# Editing a minibinder against a nitrate/nitrite response regulator

The target is a nitrate/nitrite response regulator protein from Gammaproteobacteria, and the sequence used may represent just one domain.

Target sequence: MQEKLKVLLIDDHPLMRRGIKQLIELEENFEVIADVGSGAEGISVALQTSPDLIILDLNMKGLSGLDTLRGLRAEEVDARIAILTVSDAKNDILL

Its binding site combines an exposed strand with a neighbouring hydrophobic surface bordered by charged residues. An 89-residue minibinder lays its first strand along the former and its second helix across the latter.

Starting binder sequence: SKRFRFFLIVRIRFKDGRIDVDVELNMGDDEEDEEFKKKLLEEVRAQLKRAKENLGDRRELRFVLRFIAIIVVLKVVKELKKRRKRKED

All structures and effects described here come from computation, not experiment. Each mutant is compared with the baseline, the best design so far, and every edit is in the binder.

## 1. K2W and I12V

Binder K2 lies in a loop without lasting target contact. I12, on the strand, forms backbone hydrogen bonds with target T85 and S87 and rests against V86. With these edits, predicted affinity decreases.

W2 finds no partner and V12 keeps the old contacts, but binder R66 loses its salt bridge to target D11. A smaller side chain at 12 may fit less snugly, though neither edit is isolated.

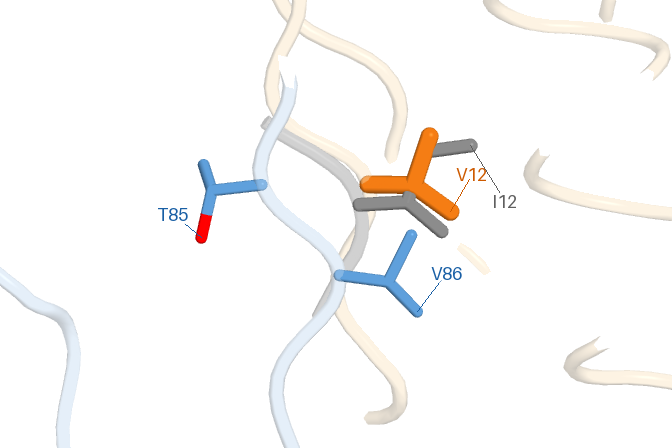
I12V beside target T85 and V86, with the old side chain gray, the new one orange and target residues blue. Dashes in these pictures mark polar contacts in a single prediction; some don't hold up in repeat predictions, and the text doesn't count them.

## 2. K2N and F63E

K2 is again replaced, together with F63, a helix residue touching target M16. The modelled interface scarcely changes.

N2 stays free and E63 still reaches M16, suggesting that this contact needs no aromatic ring.

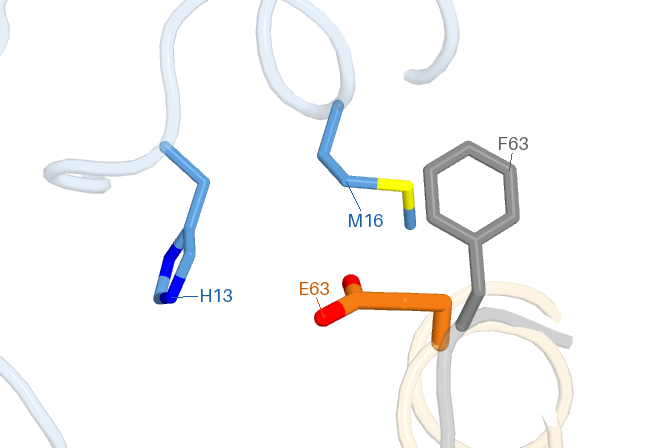
F63E with target H13 and M16.

## 3. V10A

The backbone of binder V10 pairs with target I83 and T85. Alanine here is predicted to diminish binding.

The hydrogen bond to I83 disappears, and neighbouring I9 and R11 also lose contacts. Valine favors an extended strand more than alanine does, so the pairing probably loosens.

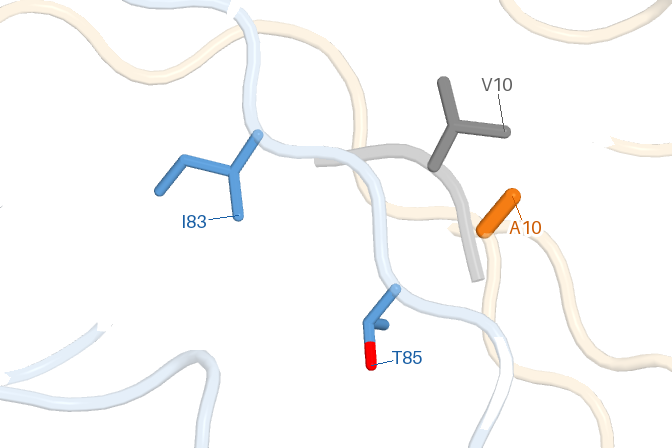
V10A with target I83 and T85.

## 4. F63T

This edit exchanges the ring against target M16 for a small polar side chain. Predicted affinity holds steady.

T63 retains the contact, again suggesting a tolerant position. Binder F4 leaves target L69 and R73 at no apparent cost.

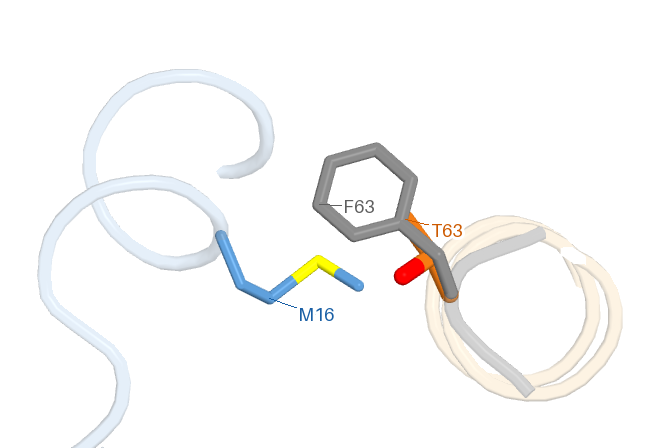
F63T with target M16.

## 5. I12V and F14V

Both binder residues hydrogen-bond through their backbones to target S87, and I12 also contacts T85 and V86. The modelled interface deteriorates.

The valines preserve these contacts, although binder R11 loses its bond to target I93. Since mutant 1 also contains I12V, suspicion falls on that edit, without proof.

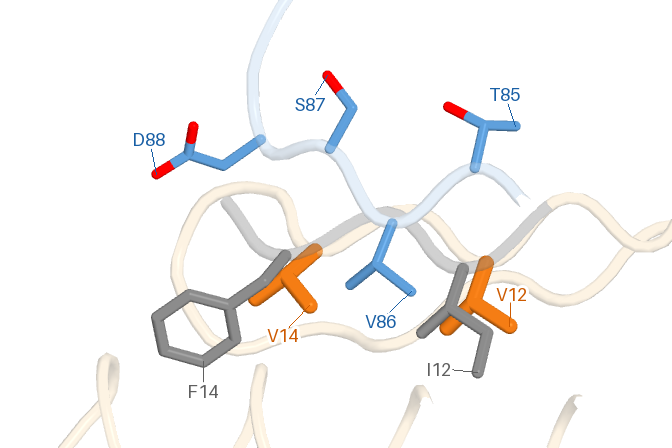
I12V and F14V along target T85 to D88.

## 6. V73H and K78L

On the binder helix, V73 nestles against target I55, A82 and L84, while K78 forms a salt bridge with E27 and leans on F30. Predicted affinity decreases sharply.

The complex can no longer be modelled reliably, so the new contacts are unknown. Histidine may be too bulky and polar for the hydrophobic patch, and leucine cannot form a salt bridge. Either could contribute.

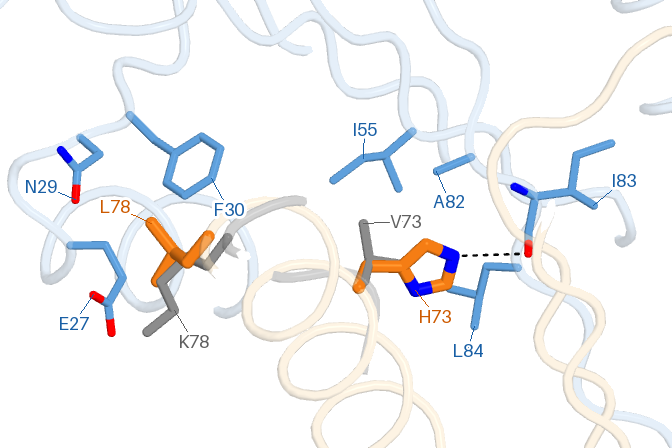
V73H and K78L among target E27, F30, I55, A82 and L84.

## 7. K2N and L8A

Binder K2 has no stable partner, whereas L8 touches target A82 and pairs with the I83 backbone. The mutant is predicted to diminish binding.

A8 keeps the backbone bond but leaves A82, and binder F6 slips off I83. K2N appeared harmless in mutant 2, making lost bulk at position 8 the likelier cause.

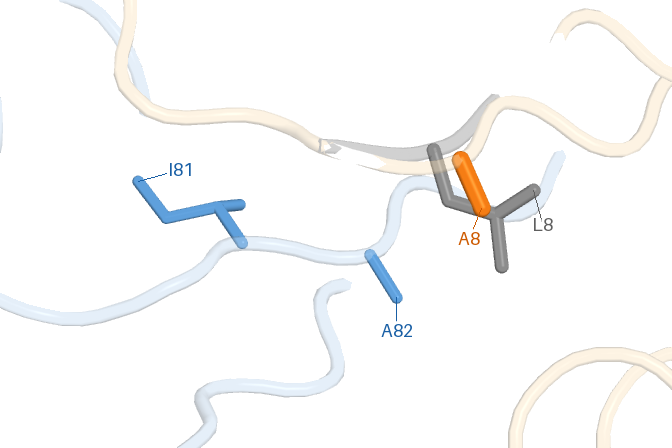
L8A with target I81 and A82.

## 8. L8I and F14I

Isoleucine replaces L8, which contacts target A82 and I83, and F14, which pairs with target S87. Predicted affinity is essentially unchanged.

These contacts survive, and I8 adds a backbone bond to target I81. A sizeable hydrophobic side chain suited to a strand seems adequate at each position.

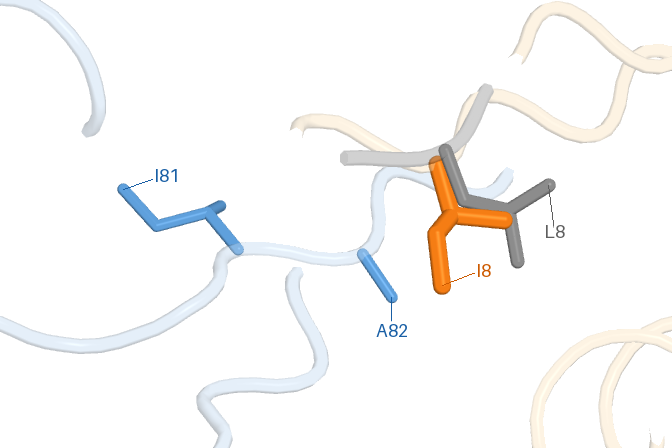
L8I with target I81 and A82.

## 9. I9L

Binder I9 lies against target I83 and L95. With leucine in its place, the modelled interface improves, and I9L enters the baseline.

L9 has the same partners. Elsewhere, binder R66 gains a hydrogen bond to the backbone of target L84 but leaves M16. Leucine's different branching may seat the strand better, although the contacts offer no clear explanation.

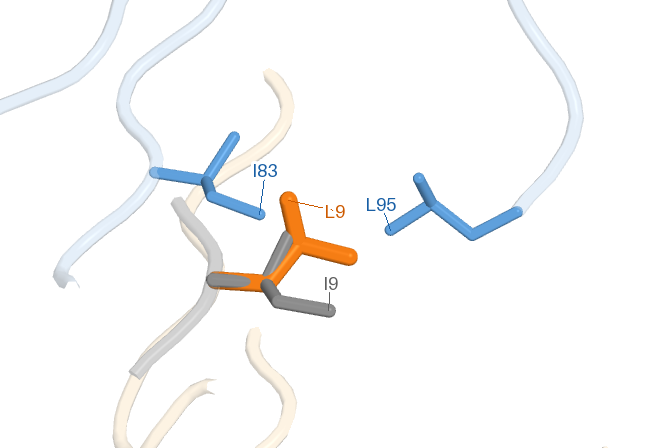
I9L with target I83 and L95.

## 10. V10T and F67H

In the new baseline, V10 pairs with target I83 and T85 and touches L84, while F67 covers target M16, G19, I20 and L23. The modelled interface deteriorates severely.

T10 keeps its backbone bonds but loses L84, and H67 reaches only L23. Both edits bring polar groups to hydrophobic surfaces, a plausible penalty that cannot be assigned to either alone.

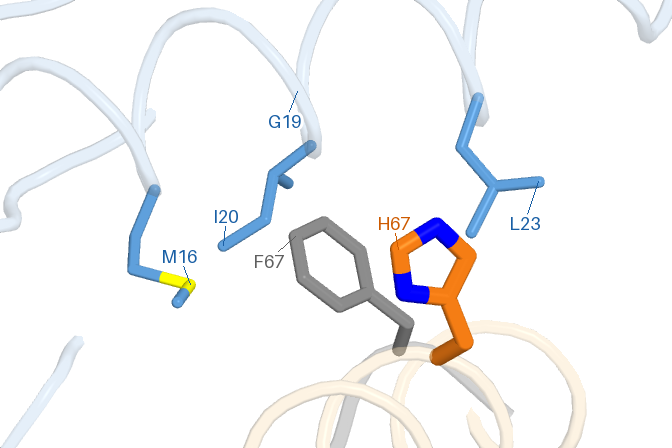
F67H with target M16, G19, I20 and L23.

## 11. F63E and L80H

Binder F63 now touches target M16 and V86, and L80, farther along the helix, only grazes target R80. The pair is predicted to boost binding, and both edits join I9L in the baseline.

E63 keeps only M16, while H80 lies against target R80 and hydrogen-bonds to it. Neutral histidine can accept a hydrogen bond from arginine, which leucine's side chain cannot. F63E made little difference in mutant 2, so L80H may matter more, but it is never tested alone.

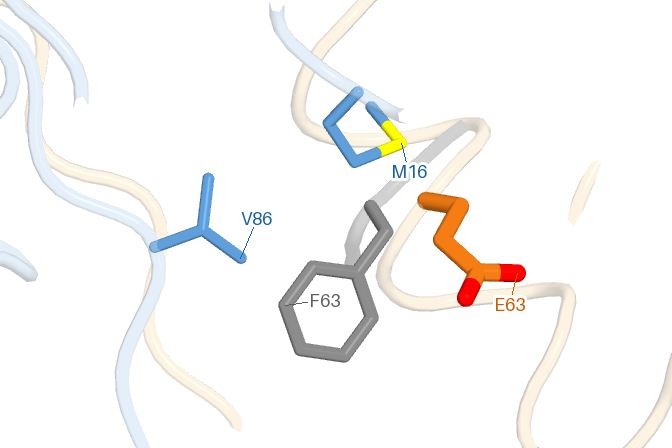
F63E with target M16 and V86.

## 12. K81N and R84Y

Binder K81 brushes target Q2, E3, L5 and R80, while binder R84 has no persistent contact. Predicted affinity stays level.

N81 touches L5 and hydrogen-bonds to target R80, and Y84 remains unengaged. An added hydrogen bond at this edge evidently guarantees no gain.

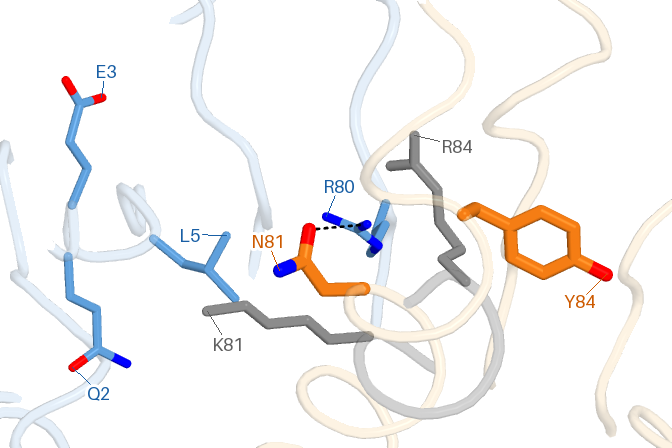
K81N and R84Y near target Q2, E3, L5 and R80.

## 13. R11H and F67W

Binder R11 touches target T85 and bonds to the I93 backbone, and F67 spans the target helix from M16 to L23. The modelled interface neither improves nor deteriorates appreciably.

H11 contacts T85 and I93 and hydrogen-bonds to S87. W67 touches only L23, as H67 did, so those lost contacts alone are unlikely to explain mutant 10. Tryptophan's greater hydrophobicity may help, or H11 may compensate.

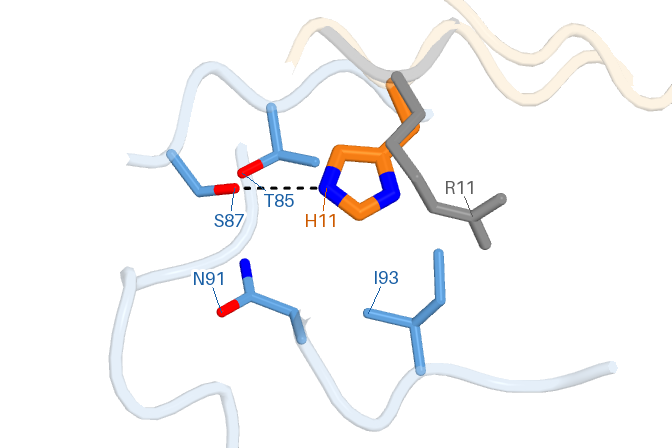
R11H with target T85, S87, N91 and I93.

## 14. L8M

Methionine replaces the leucine that contacts target A82 and I83. Predicted affinity barely moves.

M8 loses A82 but forms backbone bonds with target I81 and I83. Taken with the alanine and isoleucine variants, this suggests that hydrophobic bulk matters more than the A82 contact itself.

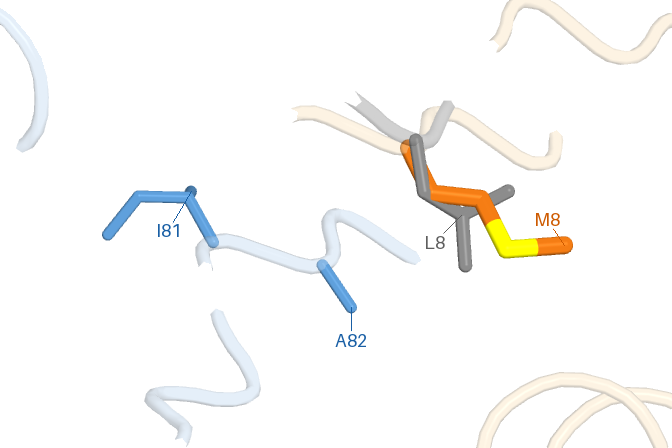
L8M with target I81 and A82.

## 15. R62K

Binder R62, on the helix, forms a salt bridge with target D88. Lysine is predicted to leave binding much as it is.

K62 preserves the bridge and also touches target V86, so either positive side chain appears to serve.

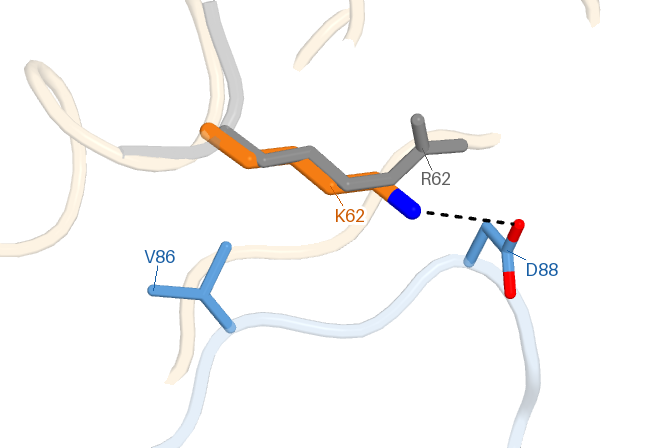
R62K with target V86 and D88.

## 16. E63K

This edit reverses the charge on the binder residue beside target M16. The modelled interface is about as good as before.

K63 still touches M16. With no salt bridge at stake, the sign of the charge probably matters little.

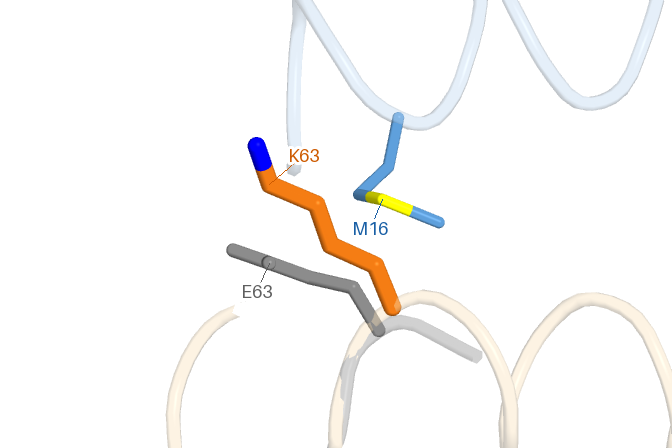
E63K with target M16.

## 17. F6K and K81R

Binder F6, in the loop before the strand, lies against target R80 and I81. Binder K81 skims target Q2, E3, L5 and R80. These edits are predicted to diminish binding greatly.

K6 trades its packing for a salt bridge to target D78 and a backbone bond to I81, while R81 engages Q2, E3 and L5. Binder A69, V73 and V77 each lose contact with part of the site. The new polar bonds may not repay the lost packing, but the edits' effects cannot be separated.

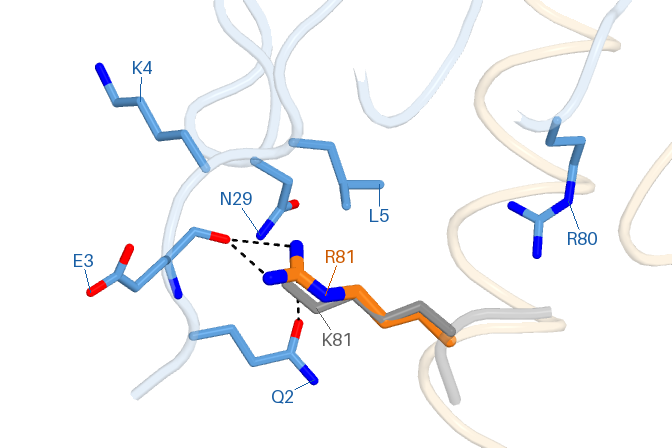
K81R with target Q2, E3, L5 and R80.

## 18. E63R and R66Q

Both binder residues touch target M16, and R66 also contacts V86 and forms salt bridges with target D11 and D57. Predicted affinity shows little change.

R63 stays on M16, while Q66 hydrogen-bonds to D57 and touches M16 and I20. The salt bridges seem dispensable here, though the new positive charge at 63 might offset their loss.

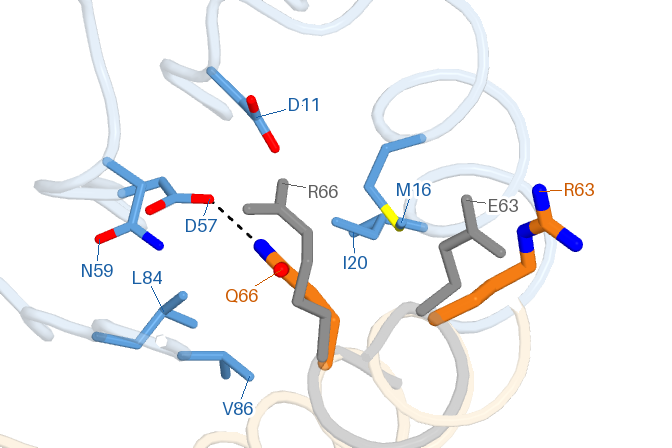
R66Q and E63R near target D11, M16, I20 and D57.

## 19. K78R

Binder K78 bridges to target E27 and rests on F30. With arginine, the modelled interface remains comparable.

R78 keeps F30 and swaps the salt bridge for a hydrogen bond to target N29. A long side chain with a polar tip can apparently use either partner.

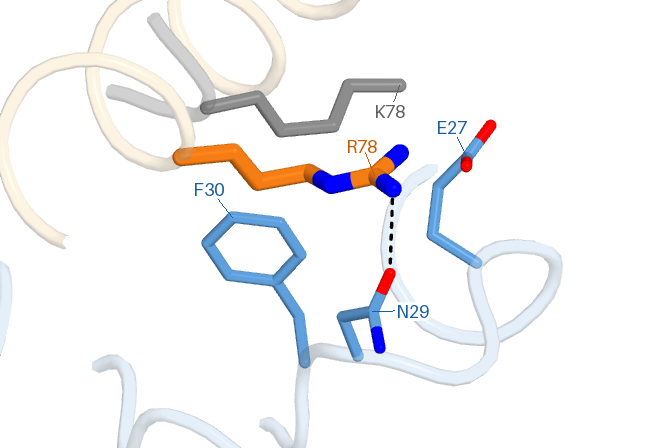
K78R with target E27, N29 and F30.

## What the target wants from a binder

The best design is mutant 11, carrying I9L, F63E and L80H. Its interface is modelled with confidence, and its predicted affinity is far above that of the starting design.

Final binder sequence: SKRFRFFLLVRIRFKDGRIDVDVELNMGDDEEDEEFKKKLLEEVRAQLKRAKENLGDRRELREVLRFIAIIVVLKVVKEHKKRRKRKED

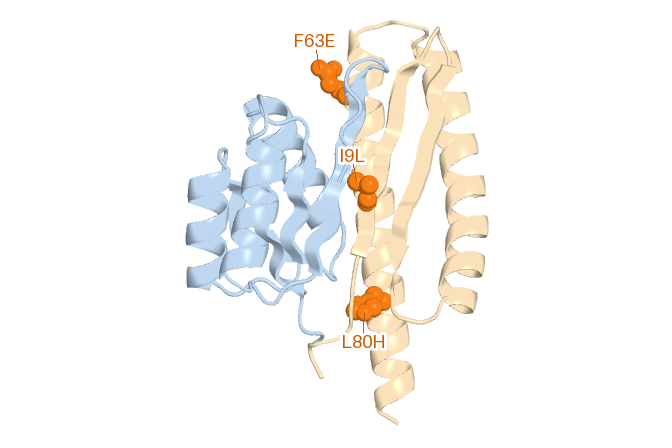
The final complex, with the target pale blue, the binder pale orange and side chains that differ from the start as orange spheres.

The predictions favor a binder strand, spanning positions 8 to 14, paired with the target backbone from I83 to A89. It does best with a sizeable hydrophobic residue at 8, leucine at 9, valine at 10 and probably isoleucine at 12.

On the binder helix, the favored model has hydrophobic F67, I70, V73, L74 and V77 covering the surface that includes target I20, L23, I24, F30 and I55, although 70, 74 and 77 are untested. Polar residues suit the rim: a positive charge at 62, arginine or possibly glutamine at 66, lysine or arginine at 78, and histidine at 80 facing target R80. Position 63 accepts varied side chains.

The predictions argue against shrinking the strand residues at 8, 10 and 12. The largest losses all involve paired edits that put polar or charged groups in place of hydrophobic ones, among binder positions 6, 10, 67 and 73, so such changes are best avoided even when they offer new polar bonds.